How can a small protein cover exposed methionines, isoleucines and leucines while also satisfying the glutamates scattered among them? That was the problem posed by a largely helical surface of the dimethylamine methyltransferase corrinoid protein from an unclassified Methanosarcina. Every structure and outcome described here was predicted by computation, and none was measured.

Target sequence: MKKGPNKMADIEGLLHEIADAVISCKQEKVLEEVEKAKAELPPEEIIEKGLSAGMNQVGILFERGKLFLPHVMMAADAMTAGVKLLEESMPTGTREKKPGVIVNGTVEGDVHEIGKSIVSTMAAICWF

The starting binder, 83 residues long, presented two helices to this surface: QHGLGIEEFIREVERMISKFFGLIYKAREEIRYKSEHGNPRRLRVAILVARTRARLAARIFRRAEKEFDRILEQARGESERRE

The two are predicted to dock like this:
Amino acid sequence: MKKGPNKMADIEGLLHEIADAVISCKQEKVLEEVEKAKAELPPEEIIEKGLSAGMNQVGILFERGKLFLPHVMMAADAMTAGVKLLEESMPTGTREKKPGVIVNGTVEGDVHEIGKSIVSTMAAICWF
Amino acid sequence: QHGLGIEEFIREVERMISKFFGLIYKAREEIRYKSEHGNPRRLRVAILVARTRARLAARIFRRAEKEFDRILEQARGESERRE
């Protein structure tokens, strides 16, 4: 563990390094920084505020014409590698859920709508 | 880059579309599986990743749409030179 100065700044530093590595398409660096971060932060936070934050910025830069498609694909691959590393360290065993906690499962419906929207967009582009 | 760019651009879009369909299919299967098996943390992770990929896909296709609009505008401009 690093020394222990300001905890808030230290956490932001870890997440910033992850996002920066994604933006720079440095997959080895992404894996290195994610490995450091998983000792300090829950996987959800690493994904949302590190990996996804970097990938979102890549998307913005691409839409603005600042990046090219090969860069975007390399960044997406780097993010995917980081996610896989995190998933490998998460429990998957036969007891993956708490008994009696499966509950307010409207989540599946939301994902289905997102999937439909993406497919419709891609079909429209391919039609041309 | 314009002439070579358009053929290469189309090939890159095709490759990206193929890769993207694979990622969407894998994400849908993963979320369905995790929803059925009730691992809340893994499900939440899968949804965060899927949302990020959807957001990226929307930006990529929006950019591709703009490029085709630009190409069509150039073709119309050349047509109007006959007038």

Each variant was made from the best binder so far, the incumbent, and compared with it. Residues belong to the binder unless assigned to the target.

The first variant changed valine 45 to threonine and lysine 66 to arginine, both in the second helix. Val45 had rested on target Ile47 and Met90, while Lys66 grazed target Glu63. Computed binding held level, and the starting design stayed. Thr45, similar in shape to valine, kept both contacts and added target Glu44, while Arg66 hydrogen-bonded to the target's Glu63 backbone. A salt bridge lost at Arg44 may have offset these gains.

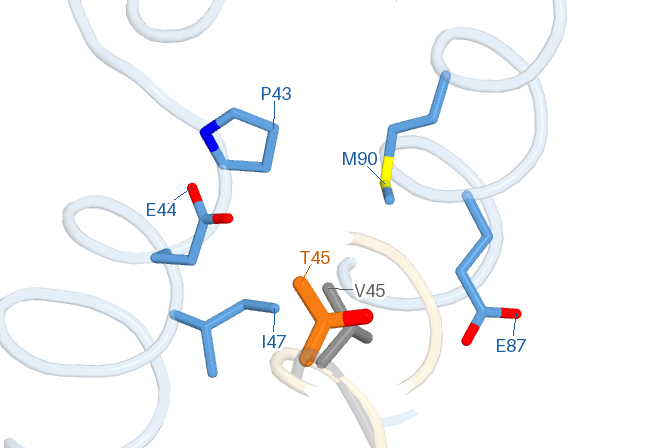
Valine 45 (gray) to threonine (orange), with target Pro43, Glu44, Ile47, Glu87 and Met90 (blue). Each close-up shows one of several predicted models, with close polar atoms joined by dashes; the description keeps to bonds found in a majority of the models.

Next came leucine 43 to lysine and arginine 44 to threonine. Leu43 had touched target Val107, and Arg44 had paired with target Glu44. The swaps were predicted to be tolerated but were not kept. Lys43 found no steady partner and Thr44 merely lay against the glutamate, suggesting that neither original contact was essential.

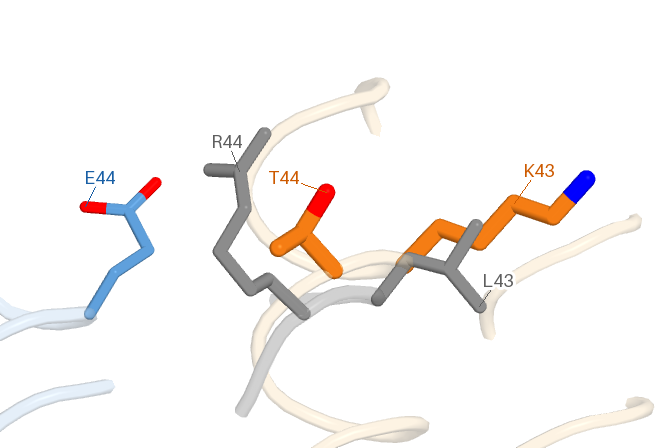
Arginine 44 to threonine and leucine 43 to lysine, with target Glu44.

Methionine 16 to isoleucine, in the first helix, accompanied arginine 42 to glutamate. Met16 had leaned on target Leu69, and Arg42 had hydrogen-bonded to the target backbone at Glu87, Met90 and Pro91. Computed binding scarcely moved, leaving the incumbent in place. Ile16 preserved the leucine contact, and Glu42 kept only packing against target Met90. The contacts did not explain why the hydrogen bonds were dispensable.

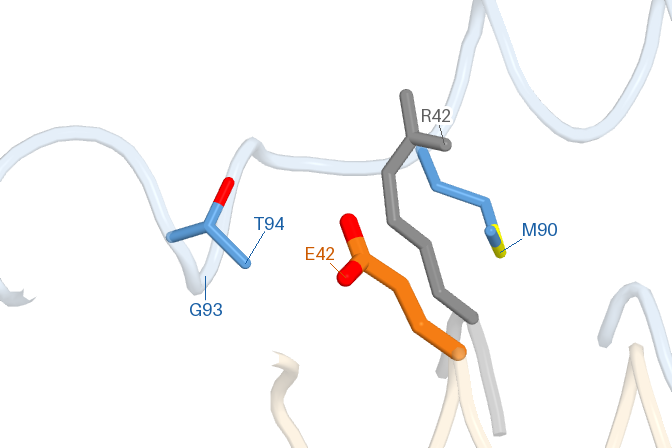
Arginine 42 to glutamate, with target Met90, Gly93 and Thr94.

The first helix then received glutamate 12 to aspartate and glutamate 30 to lysine. Glu12 had lacked a steady partner, whereas Glu30 sat near the like charge of target Glu87. This pair was predicted to be tolerated, without displacing the incumbent. Asp12 reached target Leu69, and Lys30 formed a salt bridge with target Glu87 as Lys34 lost its own, so one ion pair apparently just replaced another.

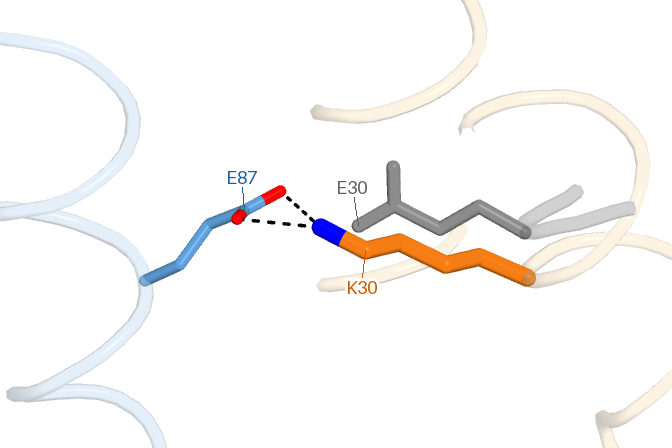
Glutamate 30 to lysine, with target Glu87.

Histidine 37 to alanine was combined with valine 45 to leucine. His37 had brushed target Glu96, and Val45 lay on target Ile47 and Met90. Computed binding went up, and this variant became the incumbent. Ala37 made no steady contact, but Leu45 spanned target Pro43, Glu44, Ile47 and Met90. The longer nonpolar side chain probably covered this patch better, although neither swap was tested alone.

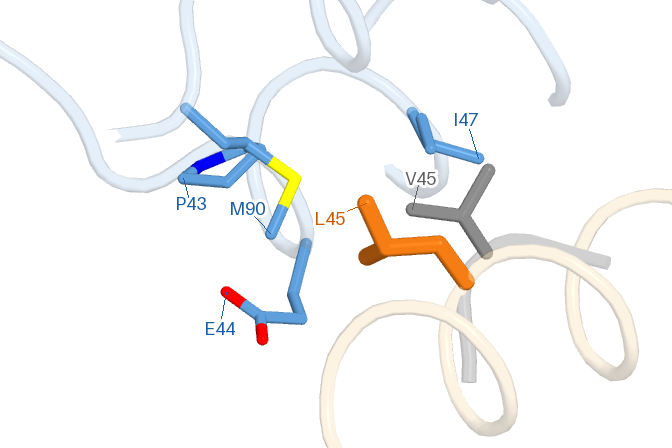
Valine 45 to leucine, with target Pro43, Glu44, Ile47 and Met90.

Glutamine 1 to asparagine and glutamate 30 to isoleucine altered two residues with no steady target contact in this incumbent. The combination was predicted to be damaging. Neither replacement engaged the target, but the binder shifted and Lys34 lost its bridge to target Glu87, pointing to an indirect cost.

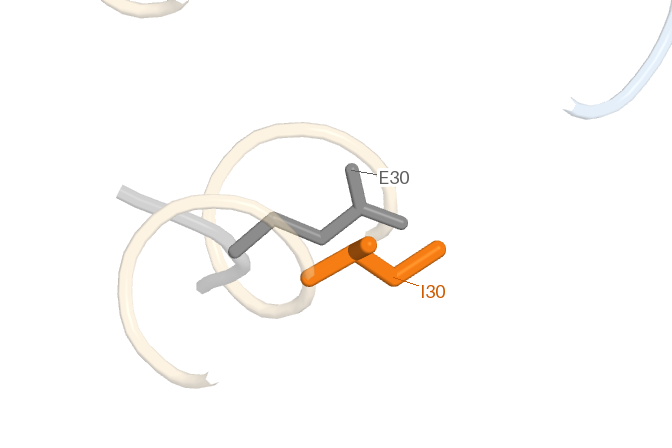
Glutamate 30 to isoleucine, with no target residue near enough to draw.

Another variant carried leucine 45 to arginine and isoleucine 60 to valine. Leu45 had covered the patch around target Ile47, and Ile60 had met target Phe62 and Leu69. Computed binding went down. Arg45 gained salt bridges to target Glu44 and Glu87, yet nearby Arg41 lost packing and Arg42 lost a hydrogen bond, while Val60 reached only the phenylalanine. The new ion pairs seemingly could not repay those losses.

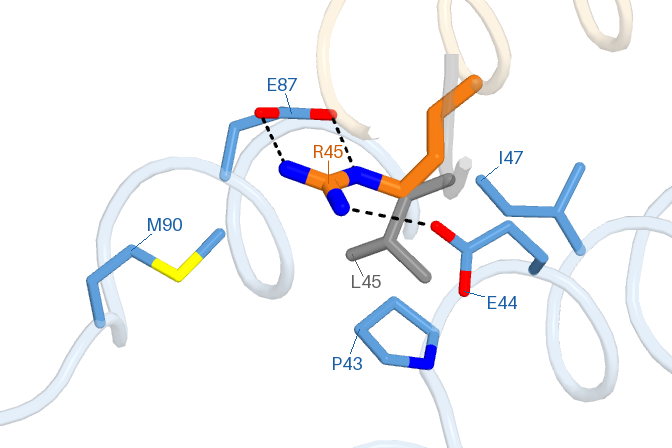
Leucine 45 to arginine, with target Pro43, Glu44, Ile47, Glu87 and Met90.

Serine 35 to phenylalanine, alanine 58 to glycine and arginine 59 to asparagine arrived together. Only Arg59 had engaged the target, lying across its Gly59 and Ile60 and pairing with its Glu63. The trio was predicted to be advantageous and was carried forward. Asn59 sat on target Gly59 and hydrogen-bonded to target Glu63, while Arg42 gained a bridge to target Glu96. A compact amide may have fitted better here, but its share could not be separated.

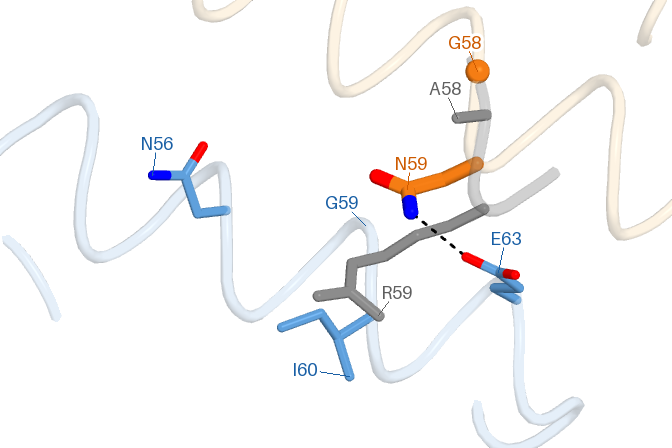
Arginine 59 to asparagine and alanine 58 to glycine, with target Asn56, Gly59, Ile60 and Glu63.

Methionine 16 to asparagine was tried with glycine 22 to glutamate. Met16 now touched target Phe62 and Leu69, and Gly22 had no regular partner. Computed binding went down. Asn16 retained only the leucine contact, perhaps because it was too short to reach the aromatic ring.

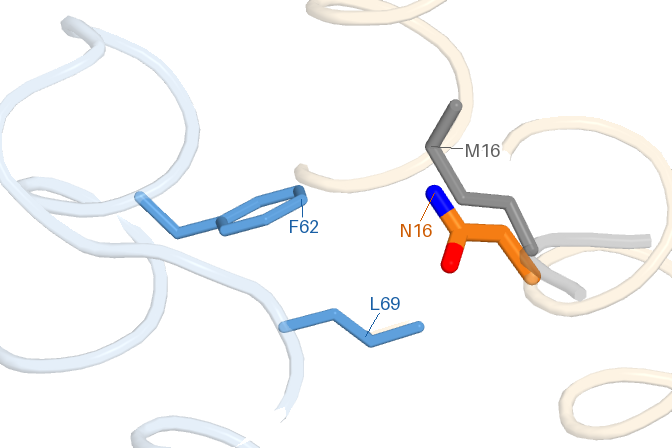
Methionine 16 to asparagine, with target Phe62 and Leu69.

The second helix took arginine 41 to proline, leucine 48 to arginine and arginine 55 to lysine. Arg41 had lain against target Pro43 and Met90 and bridged to target Glu44. Leu48 had rested on target Glu44 and Glu48, and Arg55 had skimmed target Asn56. These swaps were predicted to be damaging. Pro41 hardly reached the target, and Arg48 paired with target Glu48 while Arg51 lost that bridge, so Arg41's lost contacts probably went uncompensated.

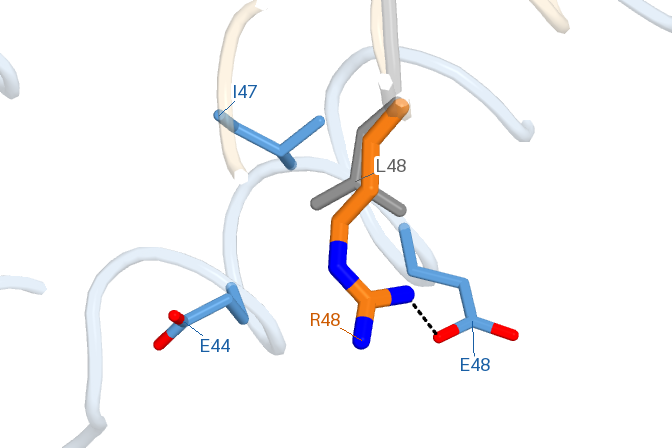
Leucine 48 to arginine, with target Glu44, Ile47 and Glu48.

Glutamate 14 to methionine was paired with isoleucine 60 to valine. Glu14 had made no steady contact, and Ile60 lay against target Phe62. Computed binding went down. Met14 stayed unengaged and Val60 still met the ring, though Arg42 lost its bridge to target Glu96. With both valine variants declining, the extra carbon of isoleucine may have mattered.

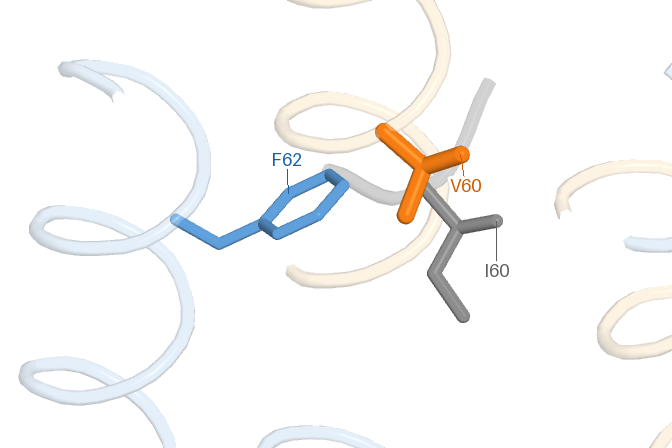
Isoleucine 60 to valine, with target Phe62.

Isoleucine 17 to threonine and arginine 53 to serine followed. Ile17 had no steady partner by now, whereas Arg53 hydrogen-bonded to target Thr80. The pair was predicted to be damaging. Neither new residue held a contact, and Val49 left target Ile47. Serine was presumably too short to replace arginine's bond.

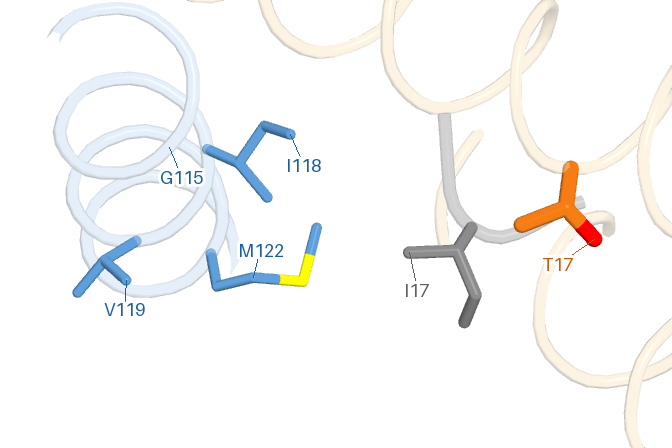
Isoleucine 17 to threonine, with target Gly115, Ile118, Val119 and Met122.

Methionine 16 to glutamate came with lysine 19 to alanine. Met16 had contacted target Phe62 and Leu69, and Lys19 target Met73. Computed binding stayed about the same, as did the choice of incumbent. Glu16 still reached the phenylalanine, while Ala19 picked up the leucine. Side-chain length may have counted at position 16, or the alanine may have masked a cost.

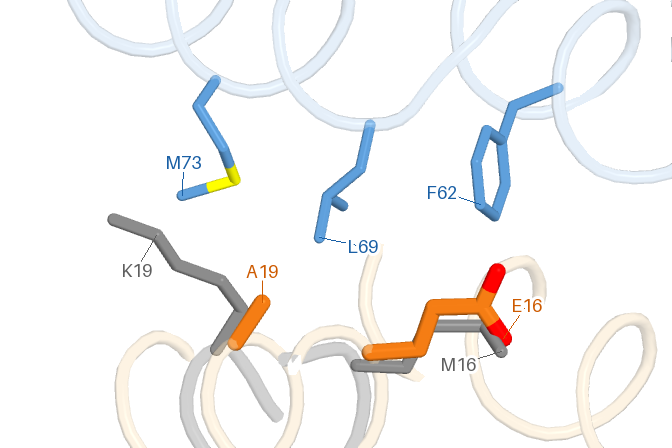
Methionine 16 to glutamate and lysine 19 to alanine, with target Phe62, Leu69 and Met73.

Arginine 15 to alanine was then joined to lysine 19 to alanine. The old side chains had rested on target Leu69 and Met73, respectively. Computed binding went up, making this the incumbent. Ala15 only grazed the leucine, whereas Ala19 nestled against both target residues. Removing long, charged side chains plausibly suited this nonpolar patch.

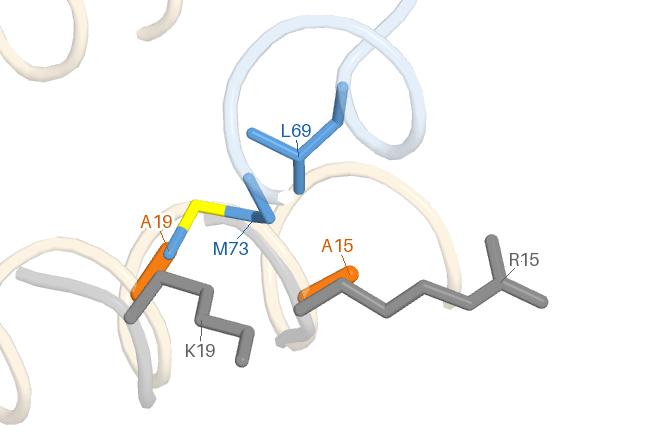
Lysine 19 to alanine and arginine 15 to alanine, with target Leu69 and Met73.

Arginine 53 to methionine was tested alongside phenylalanine 68 to methionine. Arg53 had lain on target Met79 and bonded to target Thr80, while Phe68 had no steady target contact. The outcome was predicted to be damaging. Met53 only brushed target Ala76, Met79 and Thr80, and Met68 remained unengaged. The missing hydrogen bond was a likely cause.

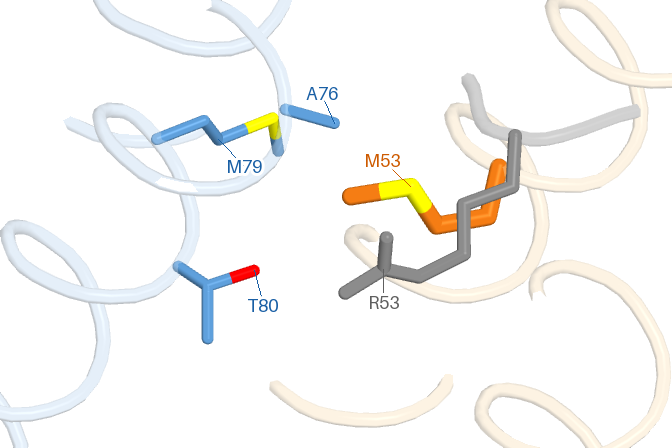
Arginine 53 to methionine, with target Ala76, Met79 and Thr80.

A further variant combined methionine 16 to asparagine with phenylalanine 20 to histidine. Met16 had pressed on target Phe62, and Phe20 no longer had a steady partner. Computed binding went down sharply. His20 reached target Met122, but Asn16 made only glancing contacts and Ala19 lost target Met73, suggesting a loosened hold on the nonpolar patch.

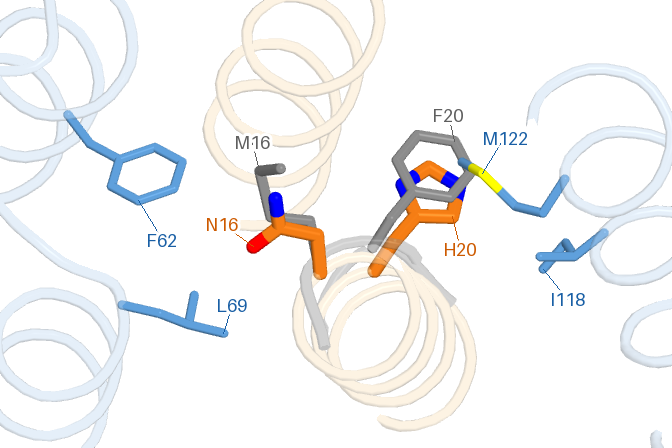
Methionine 16 to asparagine and phenylalanine 20 to histidine, with target Phe62, Leu69, Ile118 and Met122.

Phenylalanine 20 to histidine was also paired with arginine 53 to methionine. Of the old residues, only Arg53 had held the target, at its Met79 and Thr80. This variant was predicted to be damaging. His20 found no partner, Met53 settled on target Ala76, and Arg51 lost its salt bridge. A new hydrogen bond from Arg55 to target Asn56 apparently could not replace the lost polar contacts.

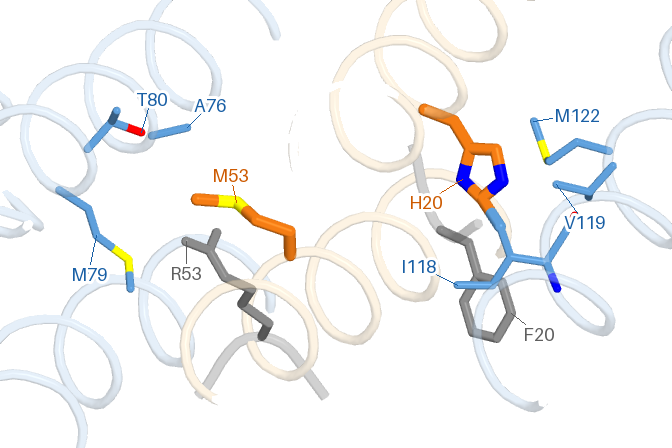
Arginine 53 to methionine and phenylalanine 20 to histidine, with target Ala76, Met79, Thr80, Ile118, Val119 and Met122.

Methionine 16 to asparagine, arginine 44 to lysine and phenylalanine 68 to methionine were made together. Met16 had rested on target Phe62, Arg44 had skimmed target Glu44, and Phe68 lacked a target partner. Computed binding went down steeply. Lys44 lay against the glutamate, Asn16 scarcely reached target Phe62 and Leu69, and Glu30 drew near the like charge of target Glu87. Asn16, present in three declining variants, was the likeliest cause, though never isolated.

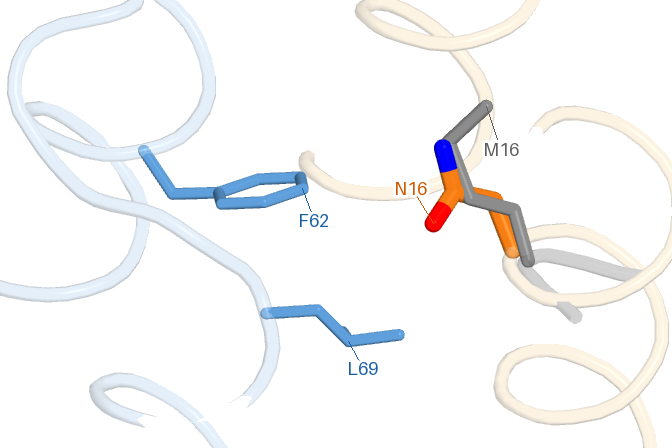
Methionine 16 to asparagine, with target Phe62 and Leu69.

The best design overall carried Ala15, Ala19, Phe35, Ala37, Leu45, Gly58 and Asn59. Its interface was confidently predicted, and its computed binding stood far above that of the start.

Final sequence: QHGLGIEEFIREVEAMISAFFGLIYKAREEIRYKFEAGNPRRLRLAILVARTRARLAGNIFRRAEKEFDRILEQARGESERRE

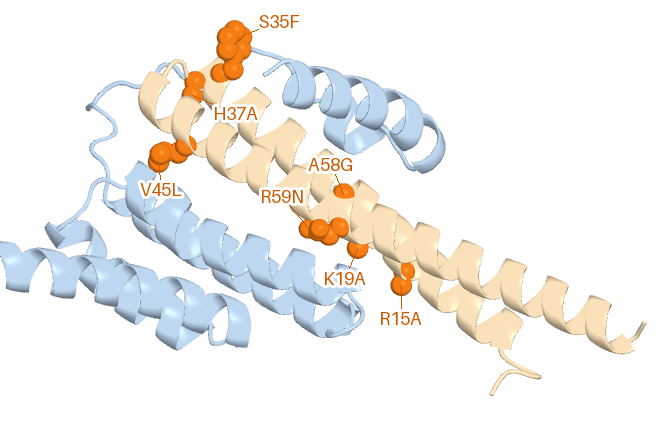
The final complex, with the target pale blue, the binder pale orange and side chains that differ from the start as orange spheres.

The predictions favored an interface carried mainly by the second helix, with nonpolar side chains at its core: Leu45 and Val49 around target Ile47, Leu56 on target Met55 and Val72, and Ile60 on target Phe62. Hydrogen bonds joined Thr52, Arg53 and Asn59 to target Ser52, Thr80 and Glu63, respectively, while Lys34, Arg41, Arg51 and Arg62 supplied positive partners for the target's glutamates. On the first helix, the predictions favored a long side chain at 16 and small, uncharged ones at 15 and 19, near target Leu69 and Met73.

Because swaps always came in groups, the warnings remained inferences. The predictions disfavored asparagine at 16, proline at 41, arginine at 45, serine or methionine at 53 and valine at 60, and they showed no benefit from offering another positive charge to a target glutamate that already had a partner.